The target, a DUF1722 domain-containing protein from Bacillaceae: MKKETELLWASEKYSVMAKGYNFYKDIQGKMREARSAEDYYEIQRLIADYKQKPYDKKALINTLEHVWGYFKKEAEENDKKHFFSLLNELKELEVVEMDDIPYEMKLFLHYLLQKYPSDFLNQSTFIKK

The starting binder, a nanobody: EVQLVESGGGLVQPGGSLRLSCAASDYTFSIAVMGWYRQAPGKGREFVAAIFRSGYIDYADSVKGRFTISRDNSKNTVYLQMNSLRAEDTAVYYCAAMTYEGGEFDYWGQGTQVTVSS

This is the structural model for those sequences.
């Protein structure tokens, strides 16, 4: 139960973070204090519930910056310019919530993941292969 | 289903030029990135260039300034203009496509041979 929930959380943390940083912190805190099977069951339910929410634009931008951190050491200058161009387009949208990651950003993240592989990101549902 | 057909390979002297073409048989909206890879004898497949539907273009460092990728959307065809060719450019060149849903280069042509003789 514990190990299953840890694997689930590792794969879902950015999906939850992009819905709201407070949701991410809620799960993070509960994982720290969890002991019983009921604790882990509640965490799994909360992860599923948080994933159903729309993306919060500010939280999504923050999450994308965290994801960029996996690439920035190896990324070329044109990779960086394009990522931040797409991020700035997102910042300029006059919305508070979104149903999905902008198409061009998600595509570029998939491309970057092939160019600069990361075992963690390959398992992340936020990115999804 | 996406099918890719490369053409334009051949034998050329160092410093010469070739233009490769890759025609996609499926005109679906699903192709997001078209790219070129190459494989020299005894080596793994190496990235050369890619062009996104959005117009973003990427090149391997080894070909920057010498190779140009371009796209004709009306013909669903991608081109690789190769100038200032060197012996180390000798390889089988493969066209590849990434669809929006796949997130990987899942579709490949059969390849076209480029030989740069010294």
């Amino acid at each position: 139960m514990k190990k299953e929930t840890e694997l689930l959380w590792a794969s879902e943390k950015y999906s939850v973070m992009a819905k709201g940083y407070n949701f991410y912190k809620d799960i993070q805190g509960k994982m720290r204090e969890a002991r019983s099977a009921e604790d882990y069951y509640e965490i799994q339910r909360l992860i599923a519930d948080y994933k159903q929410k729309p993306y919060d634009k500010k939280a999504l931008i923050n999450t994308l910056e965290h994801v960029w951190g996996y690439f920035k050491k190896e990324a070329e200058e044109n990779d960086k310019k394009h990522f931040f161009s797409l991020l700035n387009e997102l910042k300029e949208l006059e919305v508070v919530e979104m149903d999905d990651i902008p198409y061009e950003m998600k595509l570029f993240l998939h491309y970057l993941l092939q160019k600069y592989p990361s075992d963690f990101l390959n398992q992340s549902t936020f990115i999804k292969k | 289903e996406v099918q890719l057909v490369e053409s334009g390979g051949g034998l050329v002297q160092p410093g010469g030029s070739l233009r490769l073409s890759c025609a996609a048989s499926d005109y679906t909206f699903s192709i997001a990135v078209m790219g070129w890879y190459r494989q020299a004898p005894g080596k793994g497949r190496e990235f050369v260039a890619a062009i996104f539907r959005s117009g973003y273009i990427d090149y391997a460092d080894s070909v920057k300034g010498r190779f140009t990728i371009s796209r004709d959307n009306s013909k669903n065809t991608v081109y690789l203009q190769m100038n200032s060719l060197r012996a180390e450019d000798t390889a089988v060149y493969y066209c590849a496509a990434m669809t929006y849903e796949g997130g990987e280069f899942d579709y490949w042509g059969q390849g076209t041979q480029v030989t740069v003789s010294s």

The site is mostly helical, running from target Y103 to K115, with E76, N78, D79 and H82 alongside. Initially, binder A32 and V33 (CDR1) touch target L107, binder F52 (CDR2) lies against target L107, F108 and Y111, and CDR3 reaches target Y103, Y111 and Q114. Numbering is sequential along each chain, not by an antibody scheme.

All structures and binding effects here are computed, not measured. Each mutant carries substitutions in the binder and is compared with the baseline, the best design so far.

Q: What does S54->N + D58->T + Y100->F do?

A: It is predicted to diminish binding. In CDR2, N54 gains a hydrogen bond to target E104. T58 removes a negative charge near target E76 and D79, but trades the salt bridge with target K115 for a hydrogen bond, possibly a poor exchange. Binder F100 still touches target Y103.

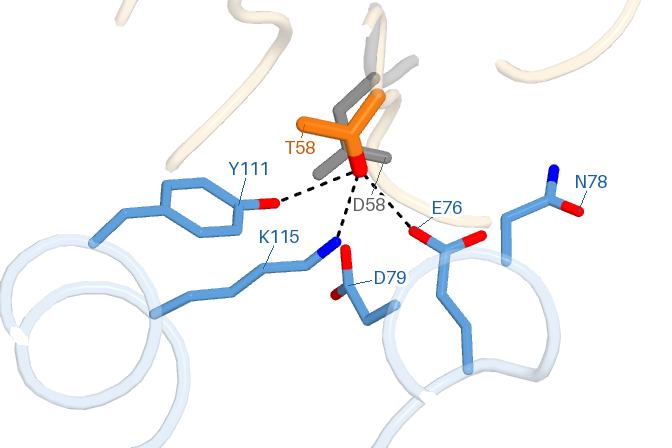
D58->T, with the old side chain gray, the new one orange, and target E76, N78, D79, Y111 and K115 blue. The close-ups each come from a single predicted structure, whose polar contacts are dashed; the text counts only contacts that most of the models share.

Q: How does F52->V + Y59->F + G103->M fare?

A: Predicted affinity decreases sharply. No reliable pose emerges, so the cause is uncertain, though valine is probably too small to replace the F52 ring against target L107, F108 and Y111.

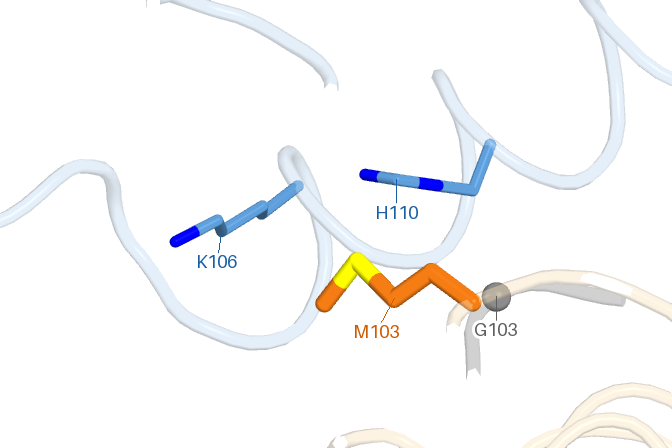
G103->M beside target K106 and H110.

Q: What about V33->I + Y100->K?

A: The calculation favors this mutant, and it becomes the baseline. The longer I33 keeps target L107 and also reaches Y111, while K100 in CDR3 gives up most of the tyrosine's contact with target Y103. Added hydrophobic packing may explain the gain, but neither substitution is tested alone.

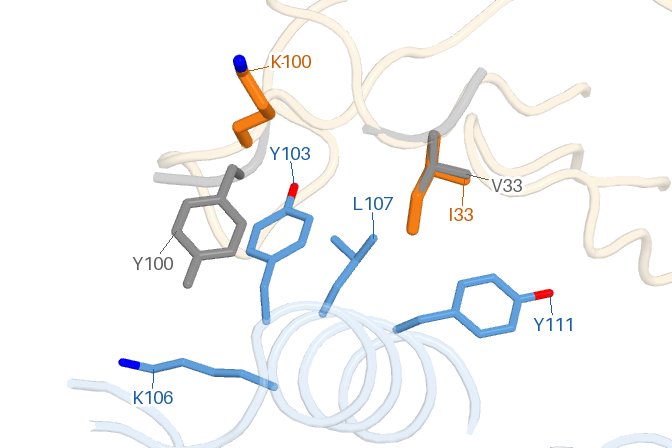
V33->I + Y100->K with target Y103, K106, L107 and Y111.

Q: What follows from F52->R + D58->R + E104->Y?

A: It is strongly disfavored by the calculation, which cannot place the binder reliably. R52 would bring charge onto a hydrophobic patch, and R58 would face the positive target K115. Binder E104 also forfeits the charge that pairs with target K128.

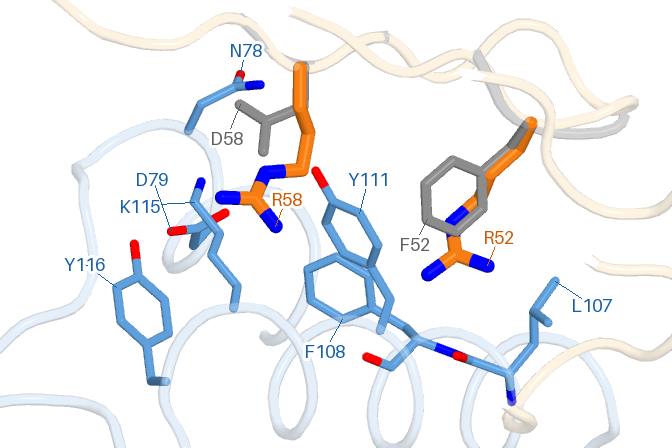
F52->R + D58->R laid onto the baseline pose, near target L107, F108, Y111 and K115.

Q: How does CDR3 respond to M98->I + E104->F?

A: Predicted affinity increases, and both substitutions are carried forward. Where M98 only grazes the surface, I98 rests against target H110, Y111 and Q114. F104 exchanges the salt bridge to target K128 for contact with target Y103, K106, L107 and H110. Burying more of this helix plausibly outweighs the lost charge pair.

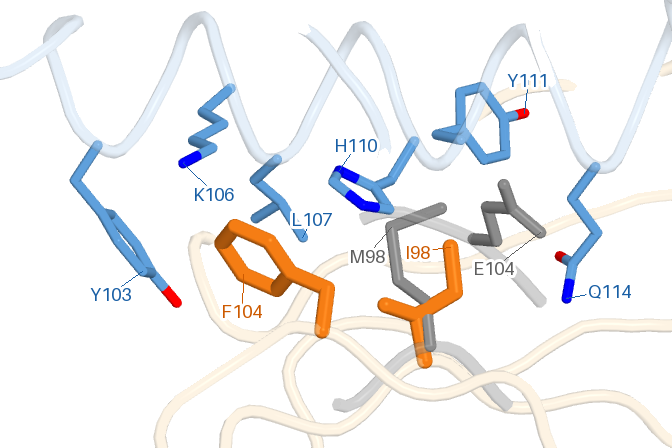
M98->I + E104->F, with the old binder laid onto the new pose, near target Y103, L107, H110 and Q114.

Q: What happens with M34->T + G103->L?

A: This pair is disfavored by the calculation. L103 gains contact with target K106, L107 and H110, but the pose shifts, separating binder A32 from target L107 and binder I33 from target Y111. Binder position 34 has no steady target contact either way. It usually faces the nanobody core, so threonine might unsettle CDR1.

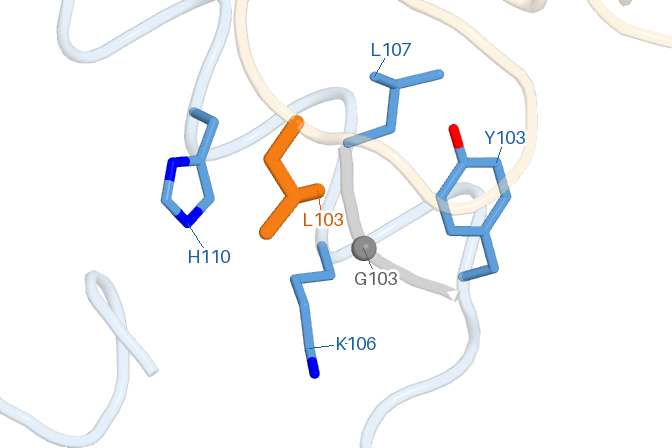
G103->L, with the old binder laid onto the new pose, near target Y103, K106, L107 and H110.

Q: And F52->L + G103->D?

A: Predicted affinity decreases. Although hydrophobic, L52 loses the ring's steady contacts with target L107, F108 and Y111. D103, like the glycine, only brushes target K129, so the missing ring seems the likelier cause.

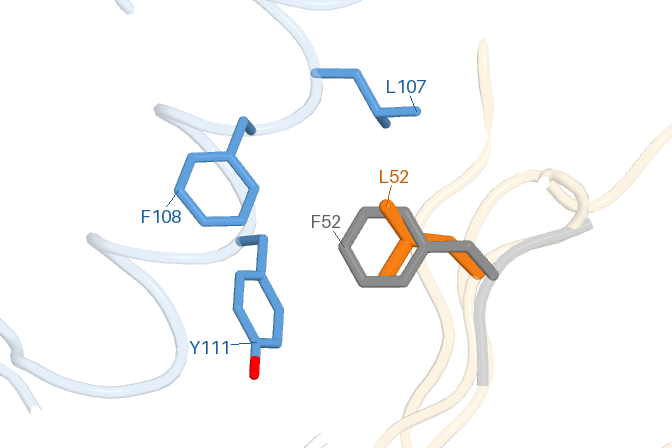
F52->L with target L107, F108 and Y111.

Q: What does F52->L + F104->I do?

A: It is predicted to diminish binding greatly, leaving no trustworthy pose. Two rings that each span several target residues become smaller aliphatic groups, which may weaken the CDR2 and CDR3 footholds at once.

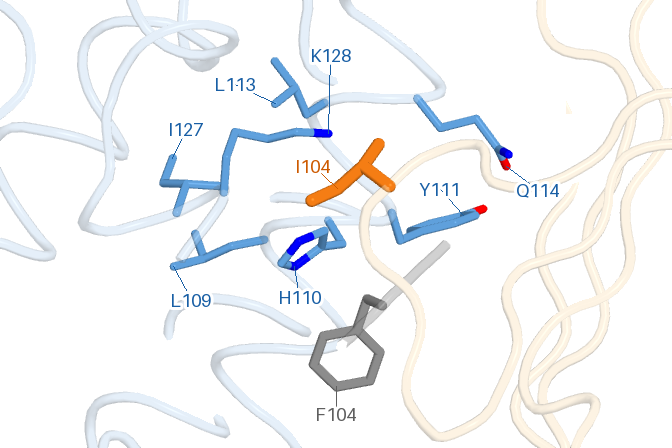
F104->I laid onto the baseline pose, near target H110, Y111, Q114 and K128.

Q: How does K100->Y + F104->Y compare?

A: The calculation disfavors it. Y100 adds a backbone hydrogen bond to target Y103, but the pose shifts and Y104 keeps none of the phenylalanine's contacts with target Y103, K106, L107 and H110. The extra hydroxyl may be hard to accommodate there.

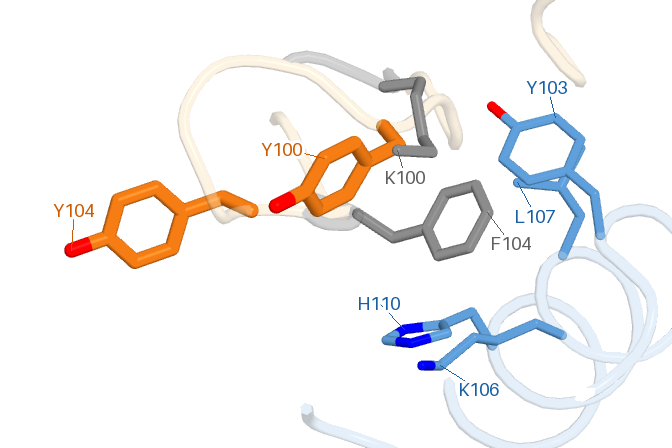
K100->Y + F104->Y with target Y103, K106, L107 and H110.

Q: What comes of I33->L + F52->P?

A: Predicted affinity decreases steeply, with no dependable pose to inspect. Proline removes the aromatic ring and may distort CDR2, while leucine reshapes a side chain that touches target L107 and Y111.

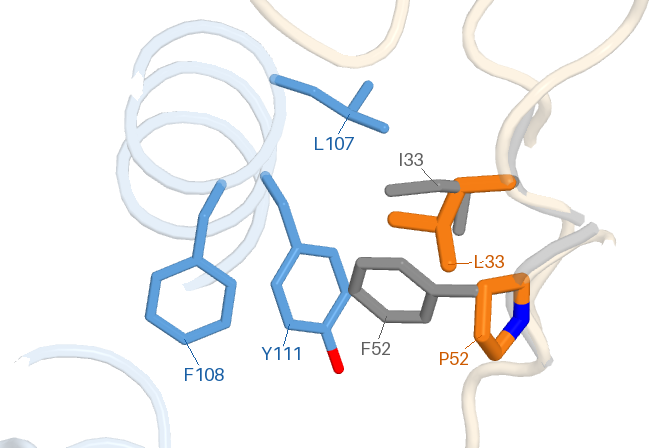
I33->L + F52->P laid onto the baseline pose, near target L107, F108 and Y111.

Q: What about Y59->R + I98->M + G103->S?

A: This mutant is predicted to diminish binding. Returning to M98 loosens the packing against target H110, Y111 and Q114, and binder framework residue Y37 loses target Q114 and K115. S103 gains target H110, apparently too little to compensate, while R59, like the tyrosine, hardly reaches target E76.

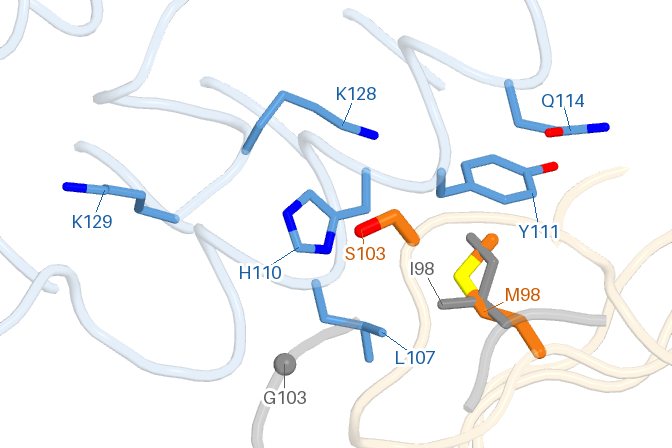
I98->M + G103->S with target L107, H110, Y111 and Q114.

Q: How does Y56->N + Y59->W + I98->T fare?

A: It is heavily disfavored by the calculation, and its placement is uncertain. Smaller polar groups may fail to replace binder Y56 against target H82 and binder I98 against target H110, Y111 and Q114.

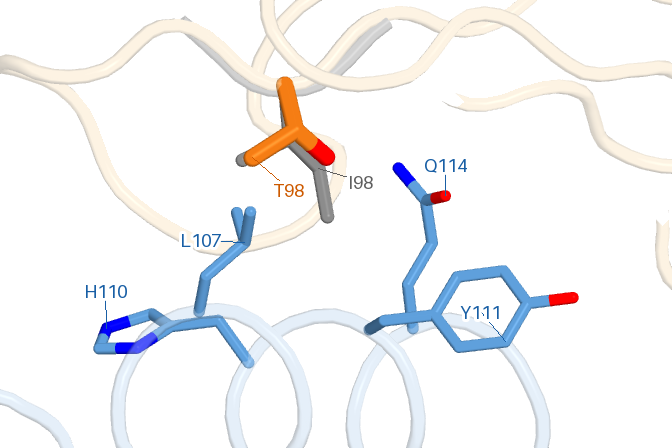
I98->T laid onto the baseline pose, near target L107, H110, Y111 and Q114.

Q: What happens with A32->R + I33->V + G103->L?

A: The trio is predicted to boost binding and becomes the baseline. In a shifted pose, R32 lies against target Y103 and forms a salt bridge with target E104. The restored V33 keeps target L107, and L103 covers target Y103, K106, L107 and H110. Binder S54 and Y56 gain hydrogen bonds to target H82 and D79, respectively, though binder Y37 loses target Q114 and K115. Since G103->L also appears in a disfavored mutant, its value may depend on its companions.

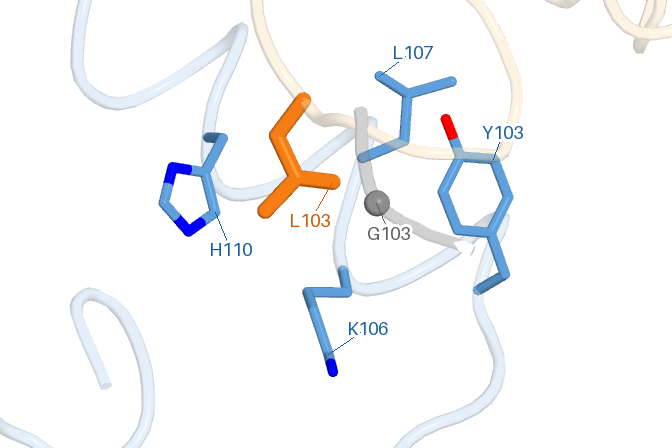
G103->L, with the old binder laid onto the new pose, near target Y103, K106, L107 and H110.

Q: How does CDR1 respond to R32->L + V33->W?

A: Predicted affinity decreases greatly, and no convincing pose is found. Leucine cannot keep the salt bridge to target E104, and tryptophan may be too bulky beside target L107.

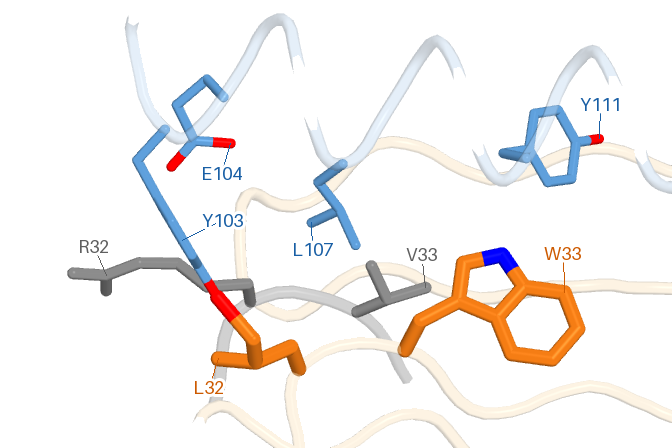
R32->L + V33->W with target Y103, E104, L107 and Y111.

Q: What follows from R32->I + F52->W + Y56->A?

A: The calculation strongly disfavors it and settles on no clear pose. The mutant removes the partner of target E104, enlarges the ring facing target F108, and strips away a tyrosine that hydrogen-bonds to target D79 and K115. Any of these could contribute.

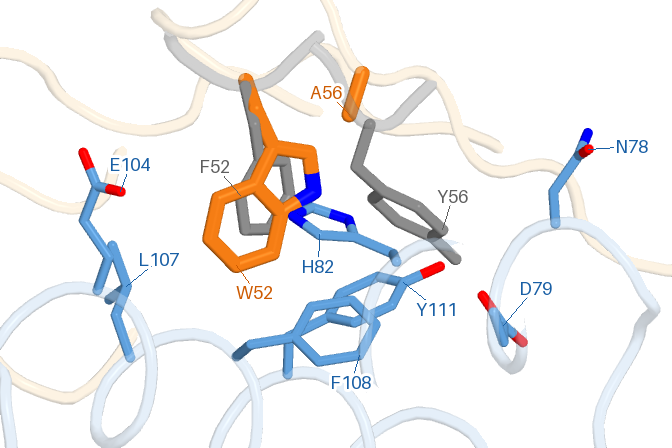
F52->W + Y56->A with target D79, H82, L107, F108 and Y111.

Q: What does F52->Y + K100->I + L103->V do?

A: It is predicted to diminish binding severely. Without a reliable pose, contacts cannot say why. Y52 might bury a hydroxyl in the hydrophobic patch, and V103 might fall short of the surface that leucine covers.

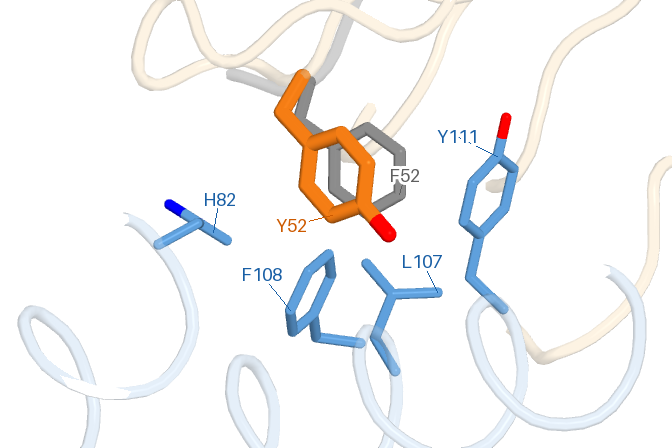
F52->Y laid onto the baseline pose, near target H82, L107, F108 and Y111.

The best design overall carries A32->R + M98->I + Y100->K + G103->L + E104->F. The calculation strongly favors it over the start and models its interface with confidence.

Its sequence: EVQLVESGGGLVQPGGSLRLSCAASDYTFSIRVMGWYRQAPGKGREFVAAIFRSGYIDYADSVKGRFTISRDNSKNTVYLQMNSLRAEDTAVYYCAAITKEGLFFDYWGQGTQVTVSS

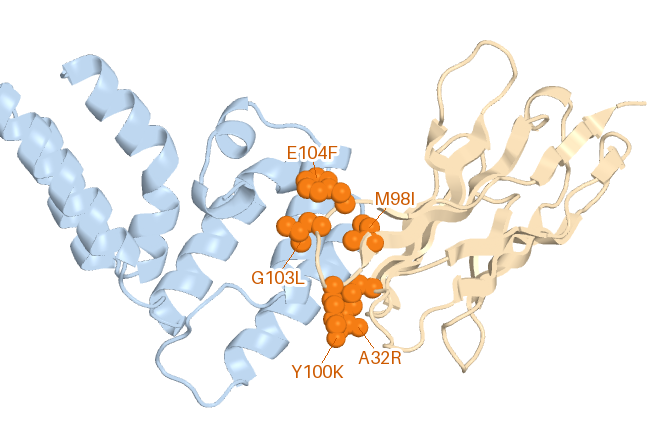
The whole final complex, target pale blue and binder pale orange, with side chains that differ from the start as orange spheres.

Against this target, the predictions favor hydrophobic cover of the helix around L107, F108 and Y111, with polar partners at the edges. Binder position 52 appears to need phenylalanine: every mutant replacing it fares worse, although each carries other substitutions too. Moderate aliphatic side chains suit the surrounding binder positions, with valine or isoleucine at 33, isoleucine at 98 and, alongside R32 and V33, leucine at 103. Binder F104 is retained, but L103 ends up on the patch it previously covered.

At the edges, the favored design pairs binder R32 with target E104, binder D58 with target K115, and binder K64 with target E76. Binder Y56 supplies both a ring for packing and hydrogen bonds to target D79 and K115, while the CDR3 backbone bonds to target Y103. The predictions argue against combinations that shrink the rings at binder positions 52 and 56, put charge on the hydrophobic patch, crowd position 33, or remove the partners of target E104 and K115.